The binder, a nanobody, covers a patch of helices and loops on a putative phage metallopeptidase domain-containing protein from Thermofilum, a surface where hydrophobic side chains lie among charged ones.

Target sequence: MAKLRYERDPETEKLVRKIVVCLRLDWIDPSRVYVVKSRKSASNAIARIYGLPKVFQVSLGLEPCYVIELISEKFDRLPEEEKIKVLLHELMHIPKTFSGGLRPHGRYTSKRTIDKLYAMLRDAKKSGSC

Starting nanobody: QVQLQESGGGLVQPGGSLRLSCAASGFDFEDYYMNWVRQAPGEGREWVSSIFRSDRYTYYADSVKGRFTIARDNVKNTLYLLMDSLKSDDTAVYYCARSDFPPRWSLSLIESWGQGTQVTVSS

Predicted starting complex, target first:
């Protein structure tokens, strides 16, 4: 009944790919970033990011990849601008190595950096370059 | 400590060519966007070009596209700008800059700057 469920979110995956290409976040392979929505999560977060651990990459013959989990009960209610800023925040946890690890919170994930990245994206969309 | 030193500026006639260099030290050169930014007399700074890792990720301002080529030598930790078909409005101080993100729309994301090298295009 109150069981955690995950579903792939291809629409948000397309948005993530667009953001990565538009902002030229060249260290992020957009074909290897996935999005799932969760329901009945016990987390207080709006979103979380997972990197595929190295031991799984080696054991399963997989390349590095990342999954952004959107906690539907909290994420779905957000205005579009805030949704994009949440996605930007999670993407900034991806280190330049793109190896399945995560960068901790710091200046890359700060409100100042995220606000600047959002402004860049908005300006690119207005100019038609995205 | 991050150090960026530009060289190769000078006086050149319209239609001429020039190659700028930027020697970089104090950081892992391949991990950052390297950028050229210019400032004409009495003007603000204008982003010119960026490169990340290799020539696969090169970006140019519309005003220089097709005339300028950015390149890097990761062995020598040196950034280059080959400028062809120079015009008088290319006259500026050219800065080498390091950034975590490409600075096309916002130079406020640049935290490290060189001292600049003067390029003057004059008949």
């Amino acid at each position: 009944m109150a069981k955690l469920r995950y579903e792939r979110d291809p629409e948000t995956e397309k948005l993530v790919r667009k953001i990565v290409v538009c902002l030229r976040l060249d260290w992020i392979d957009p074909s290897r970033v996935y999005v799932v929505k969760s329901r009945k999560s016990a987390s207080n977060a709006i979103a979380r990011i997972y990197g595929l651990p190295k031991v799984f990459q080696v054991s399963l013959g997989l390349e590095p990849c990342y999954v952004i989990e959107l906690i539907s009960e909290k994420f779905d209610r957000l205005p579009e601008e805030e949704k994009i800023k949440v996605l930007l925040h999670e993407l900034m946890h991806i280190p330049k190595t793109f190896s399945g690890g995560l960068r901790p919170h710091g200046r890359y994930t700060s409100k100042r950096t995220i606000d600047k990245l959002y402004a860049m994206l908005r300006d690119a969309k207005k100019s038609g370059s995205c | 400590q991050v150090q960026l030193q530009e060289s190769g500026g000078g006086l050149v006639q319209p239609g001429g060519s020039l190659r700028l260099s930027c020697a970089a030290s104090g950081f892992d050169f391949e991990d950052y966007y390297m950028n050229w930014v210019r400032q004409a007399p009495g003007e603000g700074r204008e982003w010119v070009s960026s490169i990340f890792r290799s020539d696969r990720y090169t970006y140019y301002a519309d005003s220089v596209k097709g005339r300028f080529t950015i390149a890097r030598d990761n062995v020598k930790n040196t950034l280059y700008l080959l400028m062809d078909s120079l015009k008088s409005d290319d006259t500026a101080v050219y800065y080498c800059a390091r950034s975590d993100f490409p600075p096309r729309w916002s130079l406020s994301l640049i935290e490290s700057w060189g001292q600049g090298t003067q390029v003057t295009v004059s008949s």

All structures and outcomes here are computed, with no affinity measured. Numbering is sequential along each chain and follows no antibody scheme. Every replacement is in the binder, and each variant is compared with the baseline, the best design so far.

Q: Does the Y33→F + S108→E variant lose affinity for the target?

A: Yes, predicted affinity falls sharply, and the starting design remains the baseline. In CDR1, Y33 hydrogen-bonds to target D26 and the backbone of target R24 and D26, and rests against target D26 and W27. S108 in CDR3 only grazes target K116. The variant cannot be placed reliably, so its contacts are unknown. Losing the tyrosine hydroxyl is a plausible cause, though the glutamate may contribute.

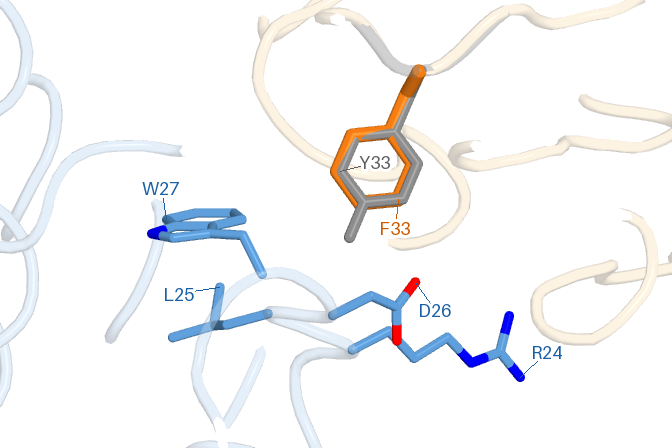
Y33→F laid onto the baseline pose, with the old side chain gray, the new one orange and target R24, D26 and W27 blue. Dashes in these pictures mark polar contacts in a single prediction; only those that persist from model to model count as bonds in the text.

Q: Can you tell me whether Y57→S + P102→N improves or worsens binding?

A: Neither; the prediction is neutral, and the pair is not kept. Serine at CDR2 position 57 still touches target D26, and asparagine at CDR3 position 102 still meets target R24. Neither contact seems to require the original ring.

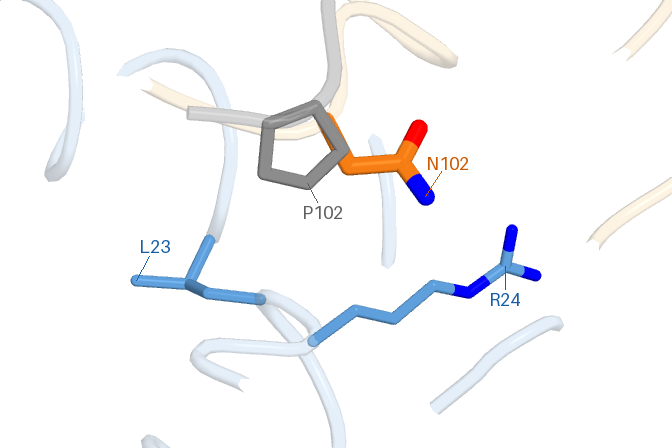
P102→N beside target L23 and R24.

Q: If W105→F were adopted, would it be worth keeping?

A: Not especially; predicted binding barely changes, so W105 stays. Both aromatic side chains at this CDR3 position lie against the target's helical M120 and A124, which suggests that the smaller ring covers this hydrophobic spot adequately.

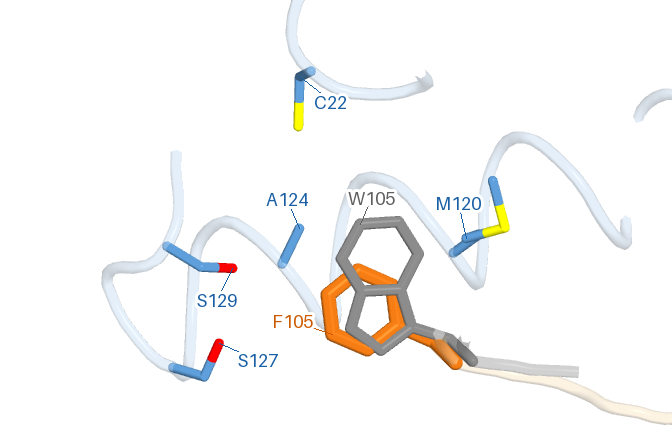
W105→F near target M120, A124 and S127.

Q: Does the D31→E variant bind less well than the baseline?

A: No, it is predicted to bind about as well, and the baseline stands. This CDR1 residue hydrogen-bonds to target K96 through its own backbone, so it can keep the bond with a longer side chain. Binder W105 gains contact with target D123, to no evident benefit.

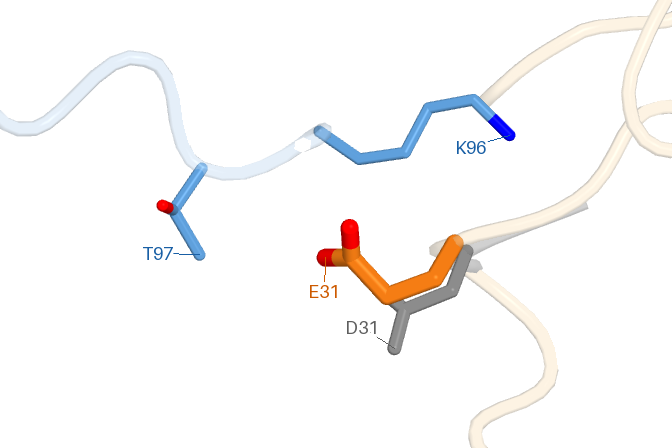
D31→E beside target K96 and T97.

Q: Is the Y33→N + Y57→F variant expected to keep, gain or lose binding?

A: It is expected to lose a great deal and is set aside. No dependable bound arrangement emerges. Asparagine is polar but probably too short to reproduce Y33's bonds to target R24 and D26. Position 57, which leans on target D26 in the baseline, tolerates serine in an earlier pair, so suspicion falls mainly on position 33.

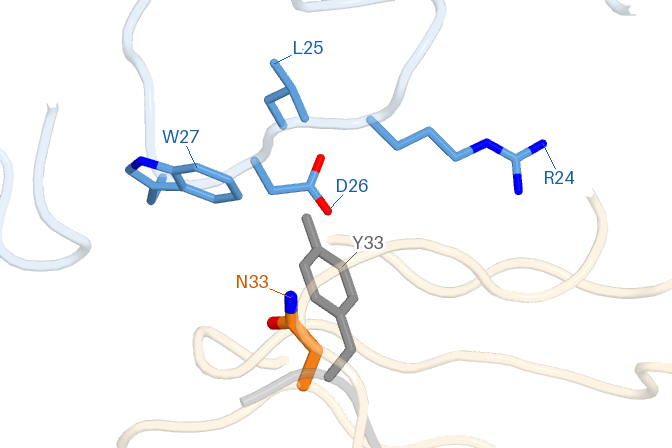
Y33→N laid onto the baseline pose near target R24, D26 and W27.

Q: Does the D100→W variant lose affinity for the target?

A: No, it gains predicted affinity and becomes the baseline. In CDR3, D100 forms a salt bridge with target R107 and a hydrogen bond with target Y108. Tryptophan gives these up, keeps the backbone bond to target K96 and the packing against target Y108, and adds packing against target K96 and R103. Binder E111 now hydrogen-bonds to target Y108. The broad ring, lying along long lysine and arginine side chains, apparently more than repays the lost charge pair.

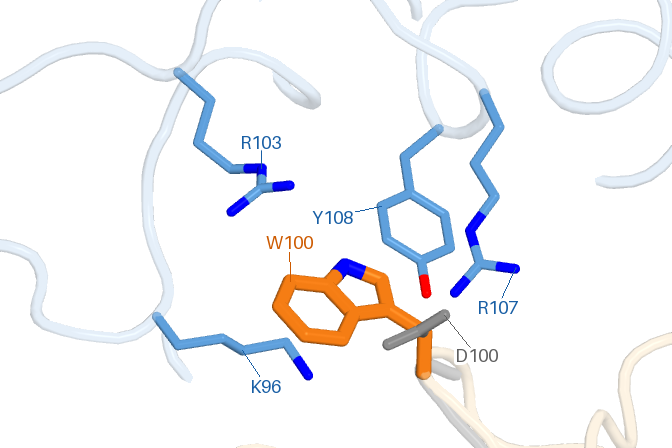
D100→W among target K96, R103, R107 and Y108.

Q: Does L109→P improve or worsen binding?

A: It greatly worsens predicted binding, so L109 stays. This CDR3 leucine spans target K116 and M120, whereas proline reaches only the methionine. Binder W105 also loses target M120, and a new bond from binder R104 to the backbone of target C22 does not compensate. Proline's constrained backbone may reshape the loop.

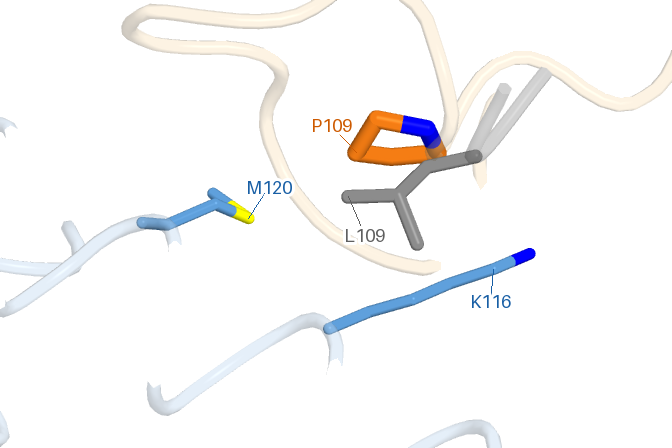
L109→P beside target K116 and M120.

Q: Would D31→P + R104→L be worth keeping for binding purposes?

A: Yes, modelled binding improves, and both join W100 in the baseline. Proline retains the backbone bond to target K96 and also nestles against that residue. In CDR3, R104 holds a positive charge near target R24; leucine keeps the contact without the charge and reaches target M120 too. Binder W100 loses touch with target R103. Less repulsion and added packing could both help, but the two replacements cannot be credited separately.

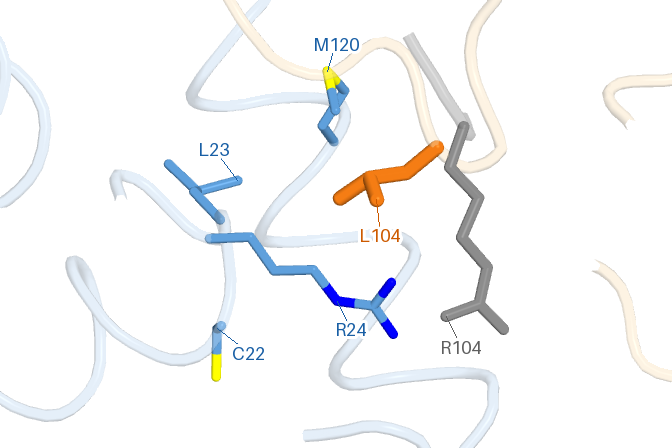
R104→L near target C22, R24 and M120.

Q: Does the Y33→P + Y59→V variant bind less well than the baseline?

A: Yes, far less well by prediction, and it is dropped. Like Y33, Y59 in CDR2 hydrogen-bonds to target D26, and it lies against target R24 and D26. The variant's placement is uncertain, but neither new side chain offers a hydroxyl or an aromatic ring, so either could weaken the hold on this target loop.

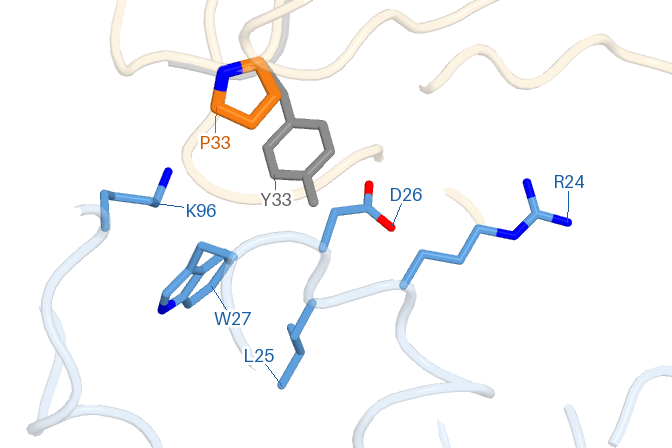
Y33→P laid onto the baseline pose near target R24, D26, W27 and K96.

Q: Should Y33→H + S106→L be expected to keep, gain or lose binding?

A: A large loss is expected, leaving the baseline unchanged. S106 in CDR3 touches target M120, but there is no trustworthy model of where either new residue lands. Histidine is aromatic and can hydrogen-bond, yet may lack tyrosine's reach toward target R24 and D26. Crowding by the leucine is also possible.

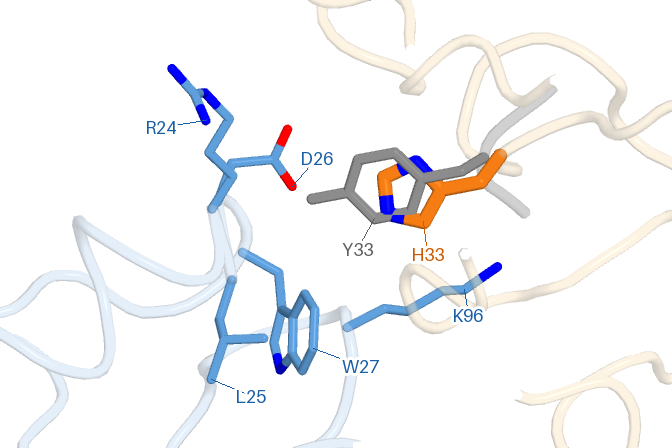
Y33→H with target R24, D26, W27 and K96.

Q: Does the P102→N + L104→W variant lose affinity for the target?

A: No, predicted affinity rises, and both replacements enter the baseline. Position 102 still meets target R24, and position 104 still meets target R24 and M120, while binder E111 gains packing against target R107. The largely unchanged partners explain little. Tryptophan may cover the arginine and methionine more fully, and P102→N belongs to an earlier neutral pair, but neither replacement is tested alone.

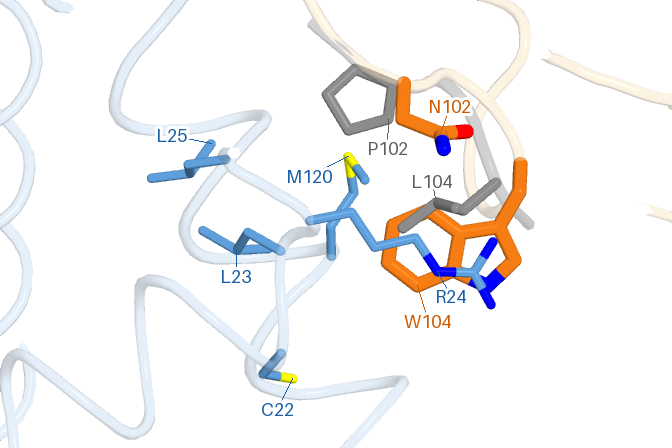
P102→N + L104→W near target C22, R24, L25 and M120.

Q: Can you tell me whether Y33→V + W104→M improves or worsens binding?

A: It severely worsens predicted binding and is not carried forward. No credible complex is found. Valine cannot supply Y33's side-chain hydrogen bonds, and methionine removes the ring lying against target R24 and M120. Every variant replacing Y33 fares similarly, which implicates that position, although each carries a second replacement.

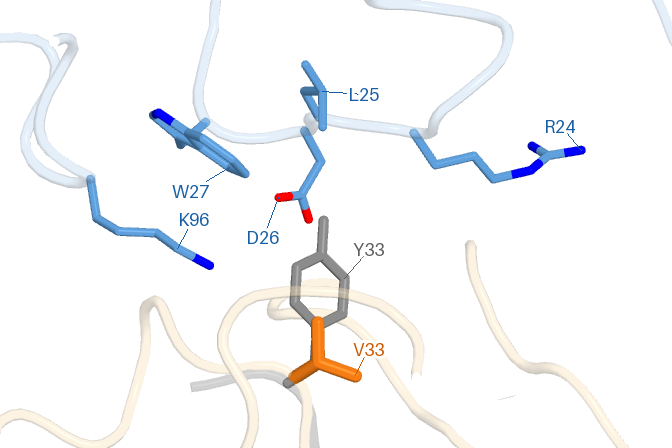
Y33→V with target R24, D26, W27 and K96.

Q: If W100→D were adopted, would it be worth keeping?

A: No, computed binding declines, so W100 stays. Aspartate restores the salt bridge to target R107 and the hydrogen bond to target Y108 but no longer packs against target K96. Binder P31, Y33 and W105 also lose packing against target K96, W27 and D123, respectively. Again, bulk seems to serve this position better than charge.

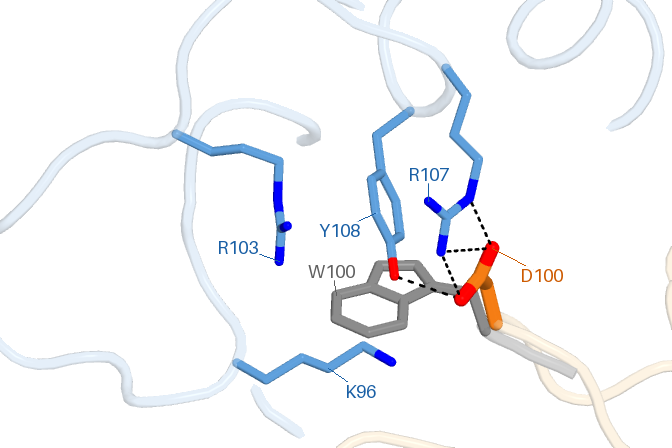
W100→D among target K96, R103, R107 and Y108.

Q: Does the Y59→V + S108→F variant bind less well than the baseline?

A: Yes, its predicted binding is much weaker, and the baseline holds. Valine loses Y59's contact and hydrogen bond with target D26 and scarcely reaches target R24. In this baseline the backbone of S108 bonds to target K116, which phenylalanine merely brushes. Binder Y33 and W105 also slip off target W27 and D123, respectively. Either replacement could be responsible.

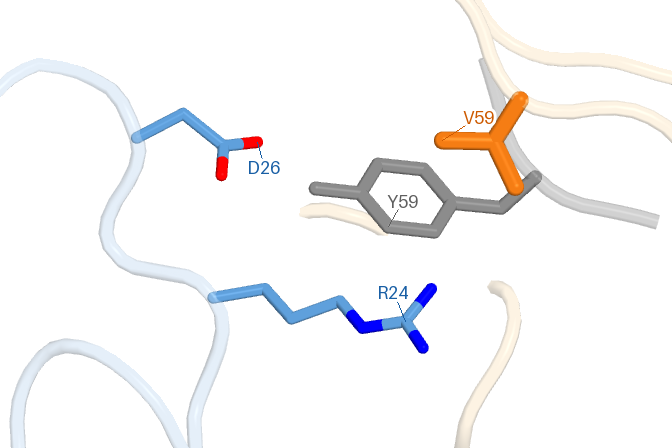
Y59→V beside target R24 and D26.

Q: Is P31→D + W100→D expected to keep, gain or lose binding?

A: It is expected to lose binding, so neither reversion is kept. Both positions retain their backbone bonds to target K96 but stop packing against it. D100 regains its polar links to target R107 and Y108, while binder E111 loses its contacts with both. The two acids may compete for the same partners, though that loss is not seen with W100→D alone.

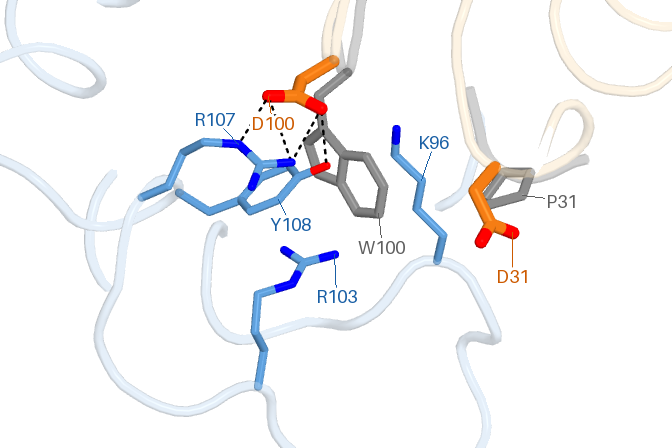
P31→D + W100→D with target K96, R103, R107 and Y108.

Q: Does the W100→F variant lose affinity for the target?

A: Yes, predicted affinity is lost, and W100 remains. Phenylalanine keeps the contacts with target K96 and Y108 and adds target W27 and R103, while binder F101 gains target L25. However, binder Y33 loses target W27, and binder S108 loses its backbone bond to target K116. The local contacts do not explain the decline; the smaller ring may let the binder settle differently.

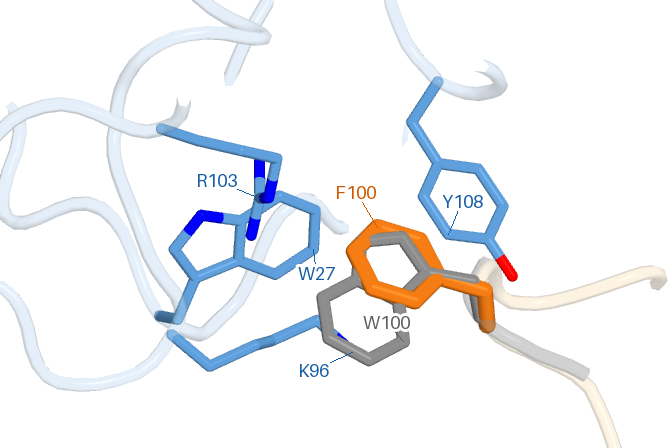
W100→F among target W27, K96, R103 and Y108.

The best design overall carries D31→P + D100→W + P102→N + R104→W. It is predicted to bind far better than the start, and its interface is modelled with confidence.

Final sequence: QVQLQESGGGLVQPGGSLRLSCAASGFDFEPYYMNWVRQAPGEGREWVSSIFRSDRYTYYADSVKGRFTIARDNVKNTLYLLMDSLKSDDTAVYYCARSWFNPWWSLSLIESWGQGTQVTVSS

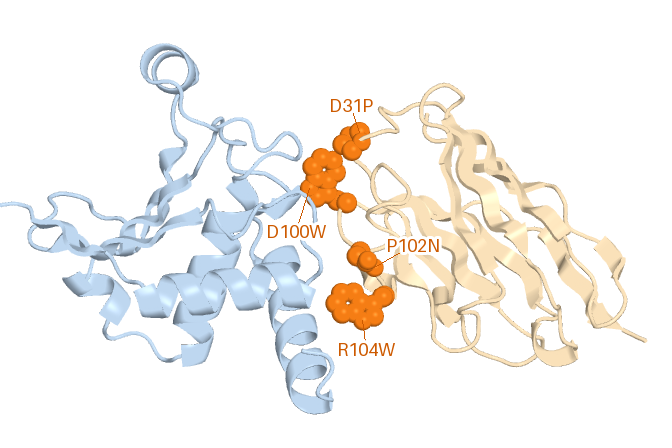
The final complex, with the target pale blue, the binder pale orange and side chains that differ from the start as orange spheres.

The predictions favor tyrosines at binder positions 33 and 59, supplying rings and hydrogen bonds to the target loop around D26. They favor tryptophan over aspartate or phenylalanine at binder position 100, against target K96 and Y108, with binder E111 engaging target R107. On evidence from paired replacements, they also favor proline at binder position 31 and a large uncharged side chain at 104, against target R24 and M120. Binder F101 sits among target W27, M92, Y108 and L117, though its importance is untested.

Binder position 109 prefers leucine to proline, 105 accepts either tryptophan or phenylalanine, and 57 and 102 appear tolerant. The predictions argue against replacing binder Y33, against combining a small residue at 59 with a bulky one at 108, and, more tentatively, against placing a positive charge beside target R24.